The target is the SMC-Scp complex subunit ScpB from Acidobacteriota.

Target sequence: MRESDQLGAVEAILFVSGAPVTVQQVVEALGGQVAPREALSLLERVQETYERASAGLRVERVAEGFRLVTRPLHAPFVRAFLKAQNLRKLSSAAVETLAIVAYKQPLTSAEVSAIRGTESAAVLKGLLEKKLLRIAGRKAVVGRPLLYATTKEFLVHFGLNTLEDLPSFRELEEVFREKVRQESLFKEVPPPGGSAPAAPAEGGPAGEPAPVPAEEEDHGS

Starting minibinder sequence: MSFYYRIVSPFFPHLSEEEKKQMAEFLEEEAKKYAEKNGIDYDDPEGQALLFGTLSDIRRRLRR

This is the structural model for those sequences.
């Protein structure tokens, strides 16, 4: 099979899939005629071609796969078109719940509700229906309640390659404190009676995903 | 209470209320920058769904 035919096949797969395409899926679709390293090279070359030559589209790395998407430059036009199609958006409650699950998964509905301070069963049901959450099992306690976790669709929806694209609570706190320190230096005047930089307790709740740096391109547009 | 305060508050129980408010304001400012950078209308309900994009952008900058 000629390389130009392989590139065309990979492009067609990206177009028809609608979801991120993994290296393994390309290997399988090409009948095992290419090694995983070669399949990755084909995907990256299609990505480069779209970056160079396509005015409207690009290929992004997301959820440890590749997906054909519209370019950010055209986002206002795409959003205007989609608004006319009456698309349903996530509520702030849904996003809040997703944040809790993303950082503390796996956890039960009761645990989500305790963190939110309000009943969350309906929000969790809605997020399961949207496939942004999944059932990860049952907790080994009385009642054997369901455990919730995020999905690949969650990663796709929010443009993440892996959960490790999200900062830990420690990293977030560090960034916040550095910003506060920089602002204090520019003012040069500590407030009268102000305390030294805060001495927080040790880091926040655990639940950080495993560290695998994803290559997420952050391009100026 | 703002949306970002509700995000911060349960994850940082050791912070003072003032620190939680300051962190929420920080995240809100970062979300506004992220929205502008990406051509997203912050005041649209979709703007509140900017949380994960904003967090990912912050993490990317930490990598230097």
């Amino acid at each position: 099979m000629r390389e130009s035919d392989q590139l065309g096949a990979v492009e067609a797969i990206l177009f028809v899939s609608g979801a991120p395409v993994t290296v393994q899926q390309v290997v399988e679709a090409l009948g095992g005629q290419v090694a995983p390293r070669e399949a990755l090279s084909l995907l990256e070359r299609v990505q480069e071609t779209y970056e160079r030559a396509s005015a409207g589209l690009r290929v992004e790395r997301v959820a440890e796969g590749f997906r054909l998407v519209t370019r950010p430059l055209h986002a206002p036009f795409v959003r205007a078109f989609l608004k006319a199609q009456n698309l349903r958006k996530l509520s702030s409650a849904a996003v809040e719940t997703l944040a809790i699950v993303a950082y503390k998964q796996p956890l039960t509905s009761a645990e989500v509700s305790a963190i939110r301070g309000t009943e969350s069963a309906a929000v969790l049901k809605g997020l399961l229906e949207k496939k942004l959450l999944r059932i990860a099992g049952r907790k080994a306690v009385v009642g054997r309640p369901l455990l919730y976790a995020t999905t690949k669709e969650f990663l796709v929806h929010f443009g993440l390659n892996t959960l490790e694209d999200l900062p830990s609570f420690r990293e977030l706190e560090e960034v916040f404190r550095e910003k506060v320190r920089q602002e204090s230096l520019f003012k040069e005047v500590p407030p009268p009676g102000g305390s030294a930089p805060a001495a927080p307790a040790e880091g926040g709740p655990a639940g950080e995903p495993a560290p695998v740096p994803a290559e997420e391109e952050d391009h100026g547009s | 209470m703002s949306f970002y305060y509700r995000i911060v508050s349960p994850f940082f129980p050791h912070l003072s209320e003032e620190e939680k408010k300051q962190m929420a304001e920080f995240l809100e400012e970062e979300a506004k920058k992220y929205a502008e950078k990406n051509g997203i209308d912050y005041d649209d309900p979709e703007g509140q769904a900017l949380l994960f994009g904003t967090l990912s952008d912050i993490r990317r900058r930490l990598r230097r």

All structures and binding outcomes here are computational predictions, and none comes from an experiment.

## Candidate 1: position 59

The Arg59Leu variant is predicted to bind the target far worse than its parent, the starting design. In binder helix 3, Arg59 forms a salt bridge with target Glu171, hydrogen-bonds to the backbone of Glu164 and lies along Asp165, Leu166 and Pro167. Leucine makes only nonpolar contacts, with target Pro167, Leu172 and Val175, and the binder shifts position. Losing a positive charge beside this acidic patch is a likely cause. The edit is dropped.

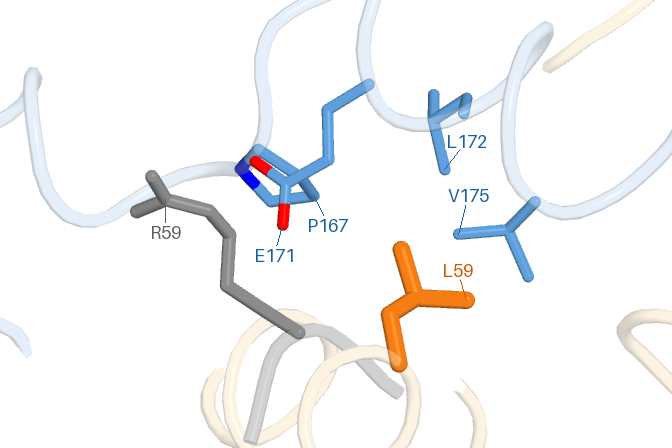
Arg59Leu near target Pro167, Glu171, Leu172 and Val175, with the old binder laid onto the new pose (old side chain gray, new one orange, target residues blue). The close-ups each come from a single predicted structure, whose polar contacts are dashed; the text follows the consensus of the predictions, so the two can differ.

## Candidate 2: position 55

Applied to the parent, Leu55Asp is predicted to disfavor binding strongly. Leu55, also in helix 3, rests against target Tyr103, Leu166, Pro167 and Leu172. With aspartate, the model finds no reliable placement for the binder. Burying a carboxylate among these largely nonpolar side chains would strip it of water with little in return, which probably explains the loss. Leu55 stays.

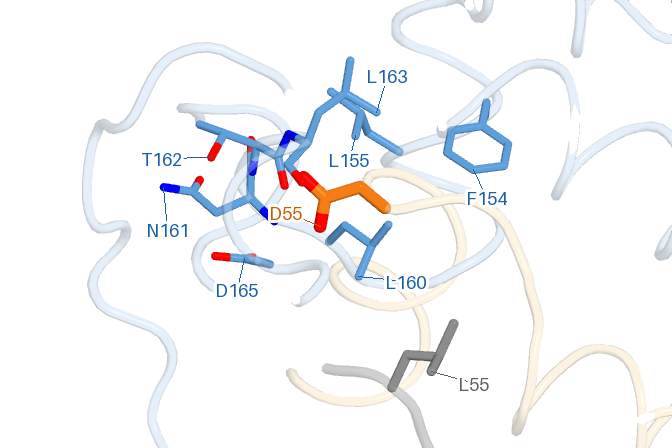
Leu55Asp laid onto the parent's pose, with target Phe154, Leu160, Leu163 and Asp165 among the residues shown.

## Candidate 3: positions 6, 11, 48 and 58

As for Arg6His, Phe11Pro, Gln48Asn and Ile58Phe together, predicted binding is much weaker. In the parent's helix 1, Arg6 pairs with target Glu96, and Phe11 covers target Ile100, Tyr103, Lys104 and Phe169. In helix 3, Gln48 grazes target Ser92 and Val95, while Ile58 meets target Leu172 and Val175.

The candidate has no dependable pose and is discarded. Histidine may give up the salt bridge, proline removes an aromatic ring and can distort a helix, and phenylalanine may crowd its site, but these effects cannot be separated.

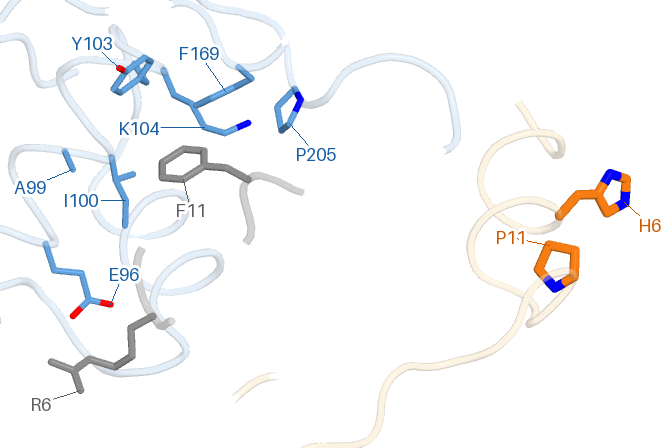
Phe11Pro and Arg6His laid onto the parent's pose, near target Glu96, Ile100, Tyr103, Lys104 and Phe169.

## Candidate 4: positions 11, 23, 46 and 56

The variant with Phe11Leu, Met23Phe, Glu46Asp and Ser56Ala is predicted to bind about as well as the parent. Leu11 keeps target Ile100, Lys104 and Phe169 but lets go of Tyr103. In helix 2, Phe23 retains methionine's contacts with target Leu172 and Phe176 and adds Glu173. In helix 3, the shorter Asp46 loses the salt bridge to target Lys89, and position 56 still only brushes the target around Leu160 and Asp165. The hydrophobic replacements seem tolerated, though gains and losses could be cancelling. None is kept from this candidate.

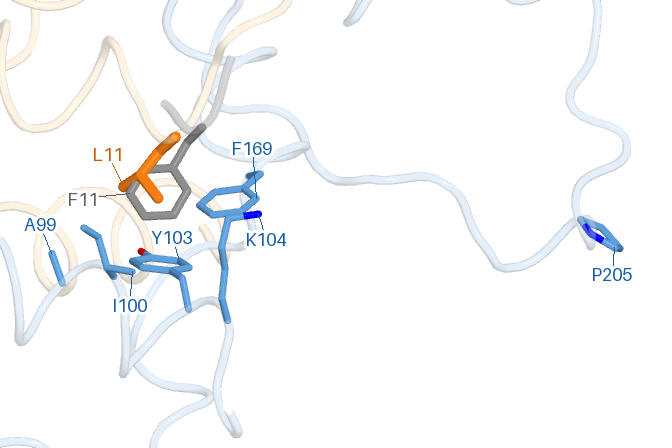
Phe11Leu beside target Ala99, Ile100, Tyr103, Lys104 and Phe169.

## Candidate 5: position 13

Applied to the parent, Pro13Thr is neutral for predicted binding. The position lies in the loop after binder helix 1, and neither residue makes lasting contact with the target, which plausibly explains the indifference. The parent stands.

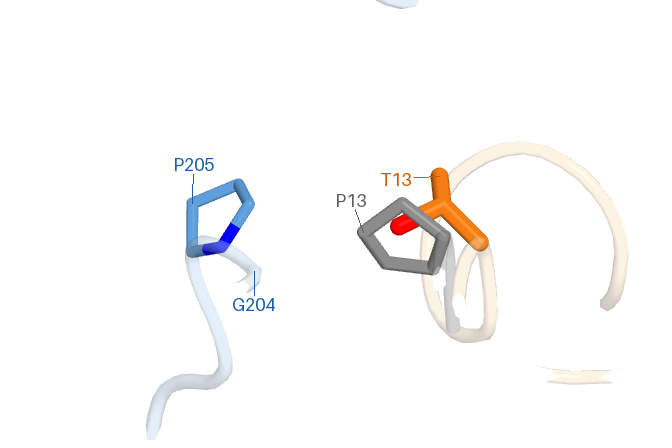
Pro13Thr with target Gly204 and Pro205.

## Candidate 6: positions 7, 10, 46 and 59

With Ile7Val, Pro10Lys, Glu46His and Arg59Glu, the binder is expected to hold the target far more loosely. Val7 loses isoleucine's contact with target Glu96. Lys10 keeps target Ile115 and adds a hydrogen bond to the backbone of Arg116. His46 trades the salt bridge with target Lys89 for contact with Leu87. Glu59 puts a negative charge beside target Glu171, where arginine had an attractive pairing, and the pose moves.

That charge reversal is a natural suspect given candidate 1, although the other edits may contribute. The set is dropped.

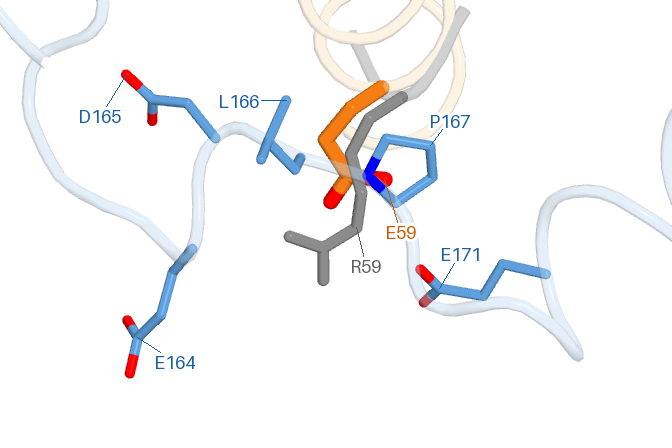
Arg59Glu beside target Glu164, Asp165, Leu166, Pro167 and Glu171.

## Candidate 7: position 62

The Leu62Arg variant has about the same predicted affinity as the parent. Near the end of helix 3, Leu62 lies against target Glu171 and Val175. Arginine keeps Val175 and forms a salt bridge with target Glu174, while binder Arg59 loses contact with target Asp165 and Leu166. The new ion pair may simply offset what is lost nearby. Leu62 remains.

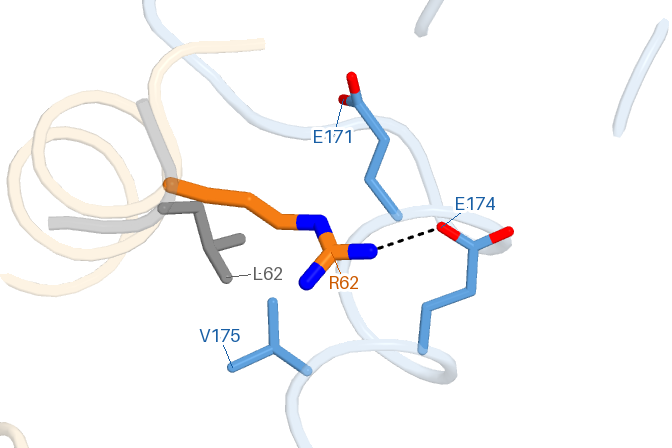
Leu62Arg with target Glu171, Glu174 and Val175.

## Candidate 8: positions 11, 26, 62 and 63

Applied together, Phe11Val, Phe26Met, Leu62Ile and Arg63His disfavor binding in the prediction. Of phenylalanine's partners, Val11 reaches only target Phe169. Met26 in helix 2 preserves contact with target Val175, Phe176 and Lys179, and Ile62 keeps target Glu171 and Val175. Whereas Arg63 only skims target Glu164 and Asp165, His63 hydrogen-bonds to target Glu171, and binder Arg59 stops packing against that residue.

Valine may be too small for a site where leucine seemed adequate, but the rearrangement around target Glu171 could also matter. The parent is retained.

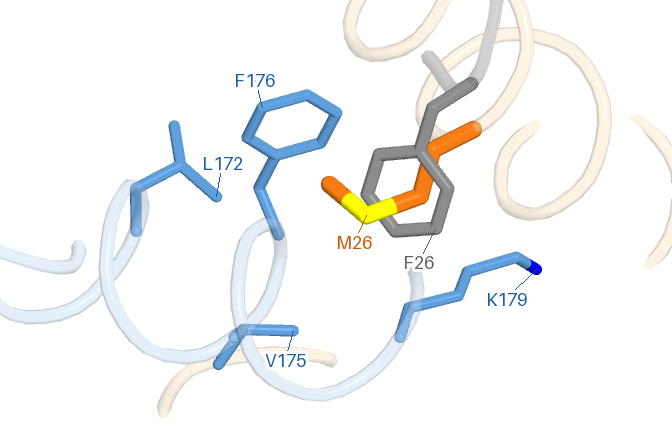
Phe26Met against target Leu172, Val175, Phe176 and Lys179.

## Candidate 9: position 10

As for Pro10Asp, the binder is predicted to hold the target more tightly. Pro10 in helix 1 touches target Ile115. Aspartate keeps that contact and adds target Glu96 and Ile100, while neighboring binder Phe11 exchanges target Lys104 for Ala99.

Placing a negative charge near target Glu96 would ordinarily be unfavorable, so charge pairing does not explain the gain. Closer packing, or a helix that settles differently without proline, may outweigh the repulsion. This candidate becomes the parent.

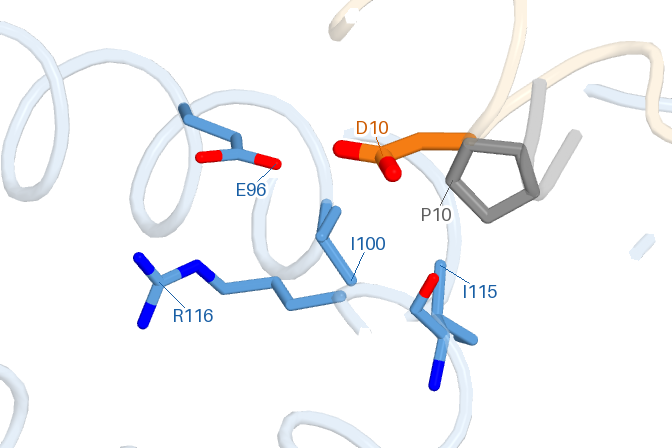
Pro10Asp among target Glu96, Ile100, Ile115 and Arg116.

## Candidate 10: positions 23, 26, 56 and 59

The variant combining Met23Phe, Phe26Met, Ser56Ala and Arg59Lys is predicted to bind better than the new parent. Positions 23 and 26 both keep target Phe176 while their other contacts move along the target's helix: Phe23 leaves Leu172 for Glu173 and Arg177, and Met26 leaves Val175 for Val180, retaining Lys179. Binder Leu27 now also meets target Phe176, though binder Gln22 no longer does, and binder Glu30 pairs with target Lys179.

Ala56 remains a marginal contact. Lys59 gives up arginine's backbone hydrogen bonds but preserves the salt bridge to target Glu171, suggesting that the charge matters more than those bonds. Repacking of helix 2 may supply the gain, but no edit is isolated, and those at 23, 26 and 56 have all appeared in sets that brought no improvement. All four carry forward into the next parent.

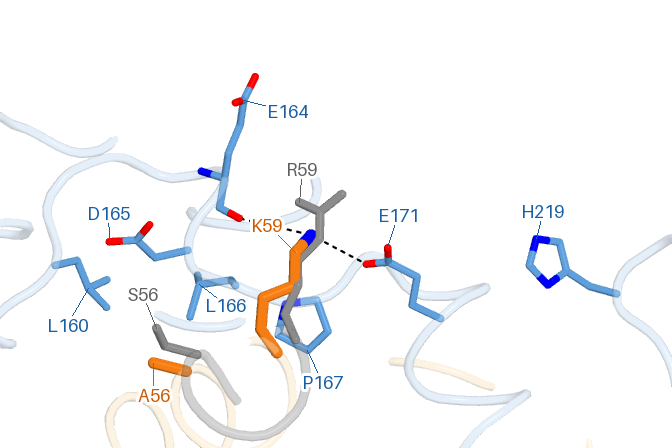
Arg59Lys and Ser56Ala near target Leu160, Glu164, Asp165, Leu166, Pro167 and Glu171.

## Candidate 11: position 49

Applied to this parent, Ala49Gln leaves predicted binding about level. Ala49 in helix 3 makes only glancing contact with target Val95 and Phe158. Glutamine reaches target Leu90 and hydrogen-bonds to its backbone, but that bond may do little more than replace one to water. The edit is not kept.

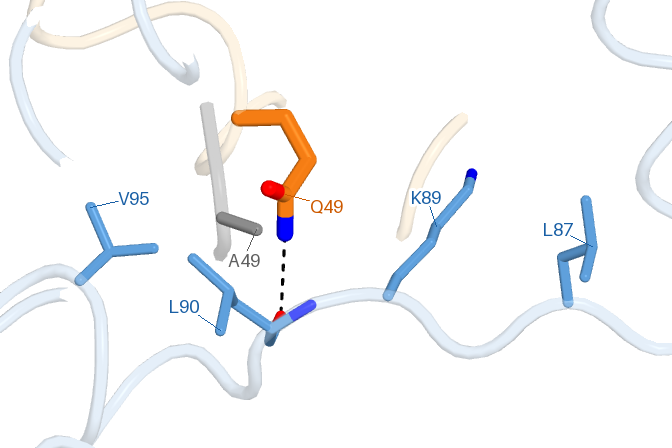
Ala49Gln with target Leu87, Lys89, Leu90 and Val95.

## Candidate 12: position 52

With Phe52Glu, modelled binding is far weaker than the parent's. Phe52 projects from helix 3 into a hydrophobic pocket formed by target Leu98, Ala99, Phe154, Phe158 and Leu166. The glutamate variant cannot be placed on the target with confidence. As at position 55, the likely problem is exchanging a well-enclosed nonpolar group for a charge. Phe52 stays.

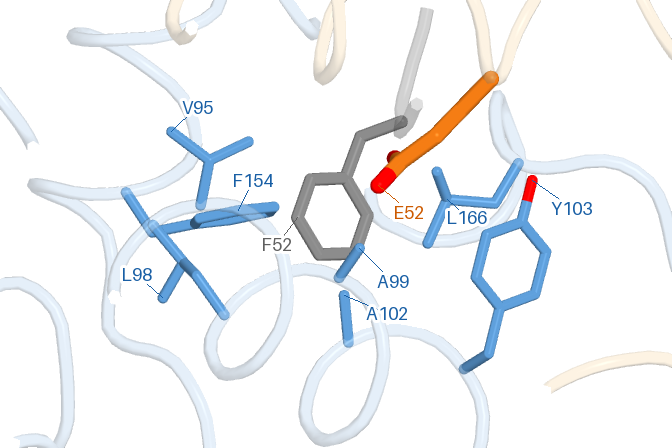
Phe52Glu laid onto the parent's pose, with target Leu98, Ala99, Phe154 and Leu166 among the surrounding residues.

## Candidate 13: position 38

The Asn38His variant is expected to bind much as the parent does. Asn38 in helix 2 has no persistent target partner, while histidine touches target Pro72. This contact lies outside the main site and apparently adds little. The parent is unchanged.

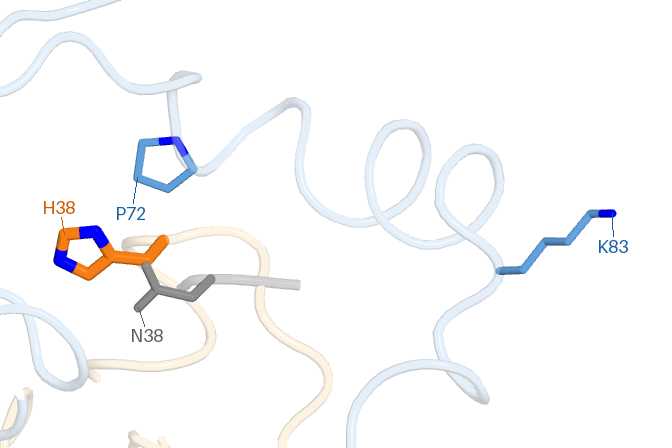
Asn38His with target Pro72 and Lys83.

## Candidate 14: position 22

Applied to the parent, Gln22Val has essentially no effect on predicted binding. Both side chains only brush target Val180 from helix 2, so the added hydrophobicity probably has little surface to act on. Binder Glu46 also gains contact with target Lys89, without evident benefit. Gln22 is retained.

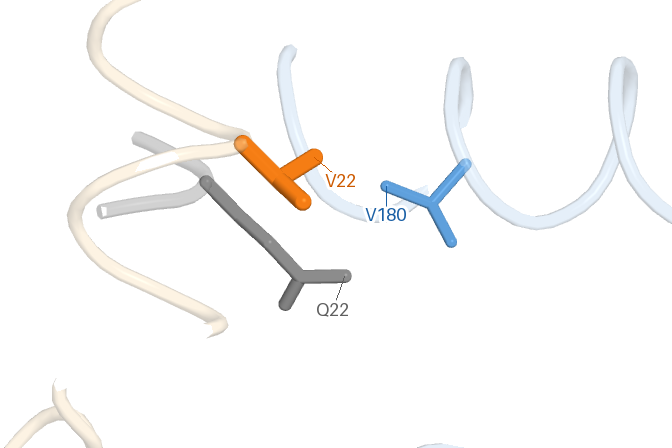
Gln22Val beside target Val180.

## Candidate 15: position 49

As for Ala49Tyr, computed affinity is close to the parent's. Tyrosine turns alanine's light touch on target Phe158 into real packing, and binder Phe3 gains contact with target Glu96. With alanine, glutamine and tyrosine all faring alike, position 49 appears to be a permissive edge of the interface. The edit is left behind.

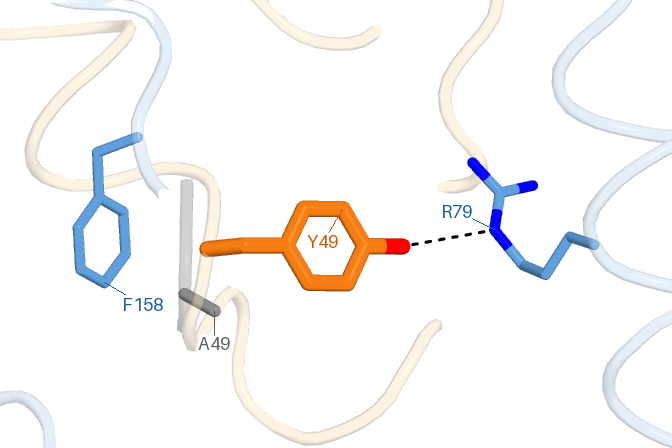
Ala49Tyr near target Arg79 and Phe158, with the old binder laid onto the new pose.

## Candidate 16: positions 3, 38, 56 and 59

The variant with Phe3Gln, Asn38Met, Ala56Ile and Lys59Arg is predicted to bind far worse than the parent. Gln3 loses the hold that phenylalanine has on target Ser92 and Val95 from helix 1. Met38 touches target Pro72, and the bulkier Ile56 presses against target Leu160. Arg59 keeps the salt bridge to target Glu171 and restores hydrogen bonds to the backbone of target Glu164 and Leu166.

Arginine already serves at 59 in earlier parents, and histidine at 38 makes a similar contact harmlessly. The loss of Phe3 or crowding at 56 is therefore the more plausible cause, though neither is tested alone. The set is dropped.

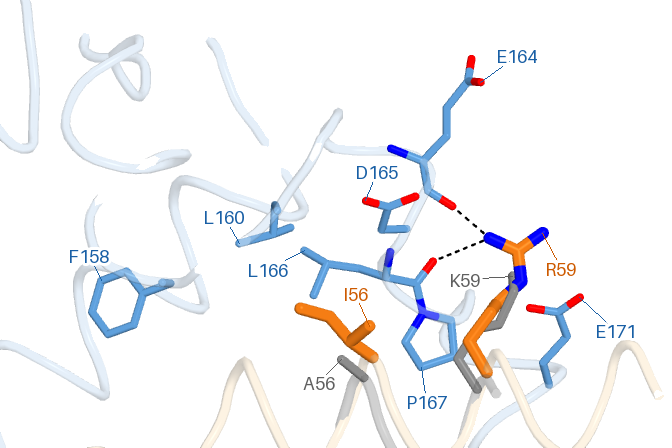
Lys59Arg and Ala56Ile near target Phe158, Leu160, Asp165, Leu166, Pro167 and Glu171.

## The resulting design and what the target favors

The best design overall is candidate 10, which carries Pro10Asp, Met23Phe, Phe26Met, Ser56Ala and Arg59Lys. It is predicted to bind better than the starting design, with a confidently modelled interface.

Final sequence: MSFYYRIVSDFFPHLSEEEKKQFAEMLEEEAKKYAEKNGIDYDDPEGQALLFGTLADIKRRLRR

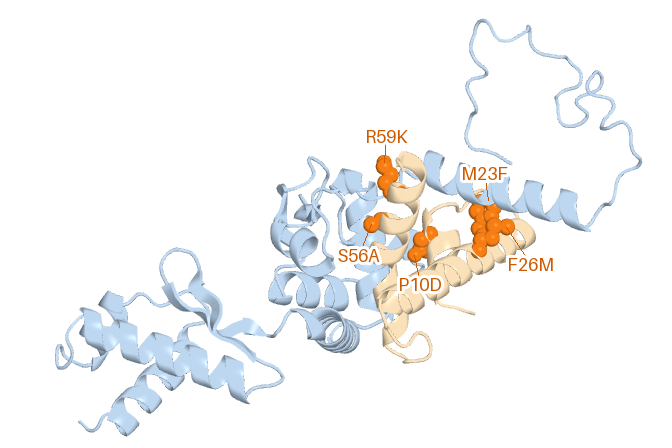
The final complex, with the target in pale blue, the binder in pale orange and side chains that differ from the start as orange spheres.

The predictions favor a hydrophobic center on binder helix 3, with Phe52 in the pocket lined by target Leu98, Phe154 and Phe158, and Leu55 against target Tyr103, Pro167 and Leu172. Beside it, binder position 59 needs a long, positively charged side chain, lysine or arginine, to pair with target Glu171. These positions have the clearest support from single edits.

On helix 1, the predictions favor aspartate over proline at 10. Less directly, they support a sizeable hydrophobic residue at 11, facing target Tyr103 and Phe169, and keeping Phe3 against target Val95. On helix 2, Phe23 and Met26 around target Phe176 are favored as part of a set that includes a small Ala56 and Lys59 on helix 3.

The changes to avoid are acidic residues at binder positions 52 and 55, loss of the positive charge at 59 and, more tentatively, valine or proline at 11 and bulk at 56. Binder positions 13, 22, 38, 49 and 62 tolerate the substitutions tried, but new contacts at these margins bring no predicted gain.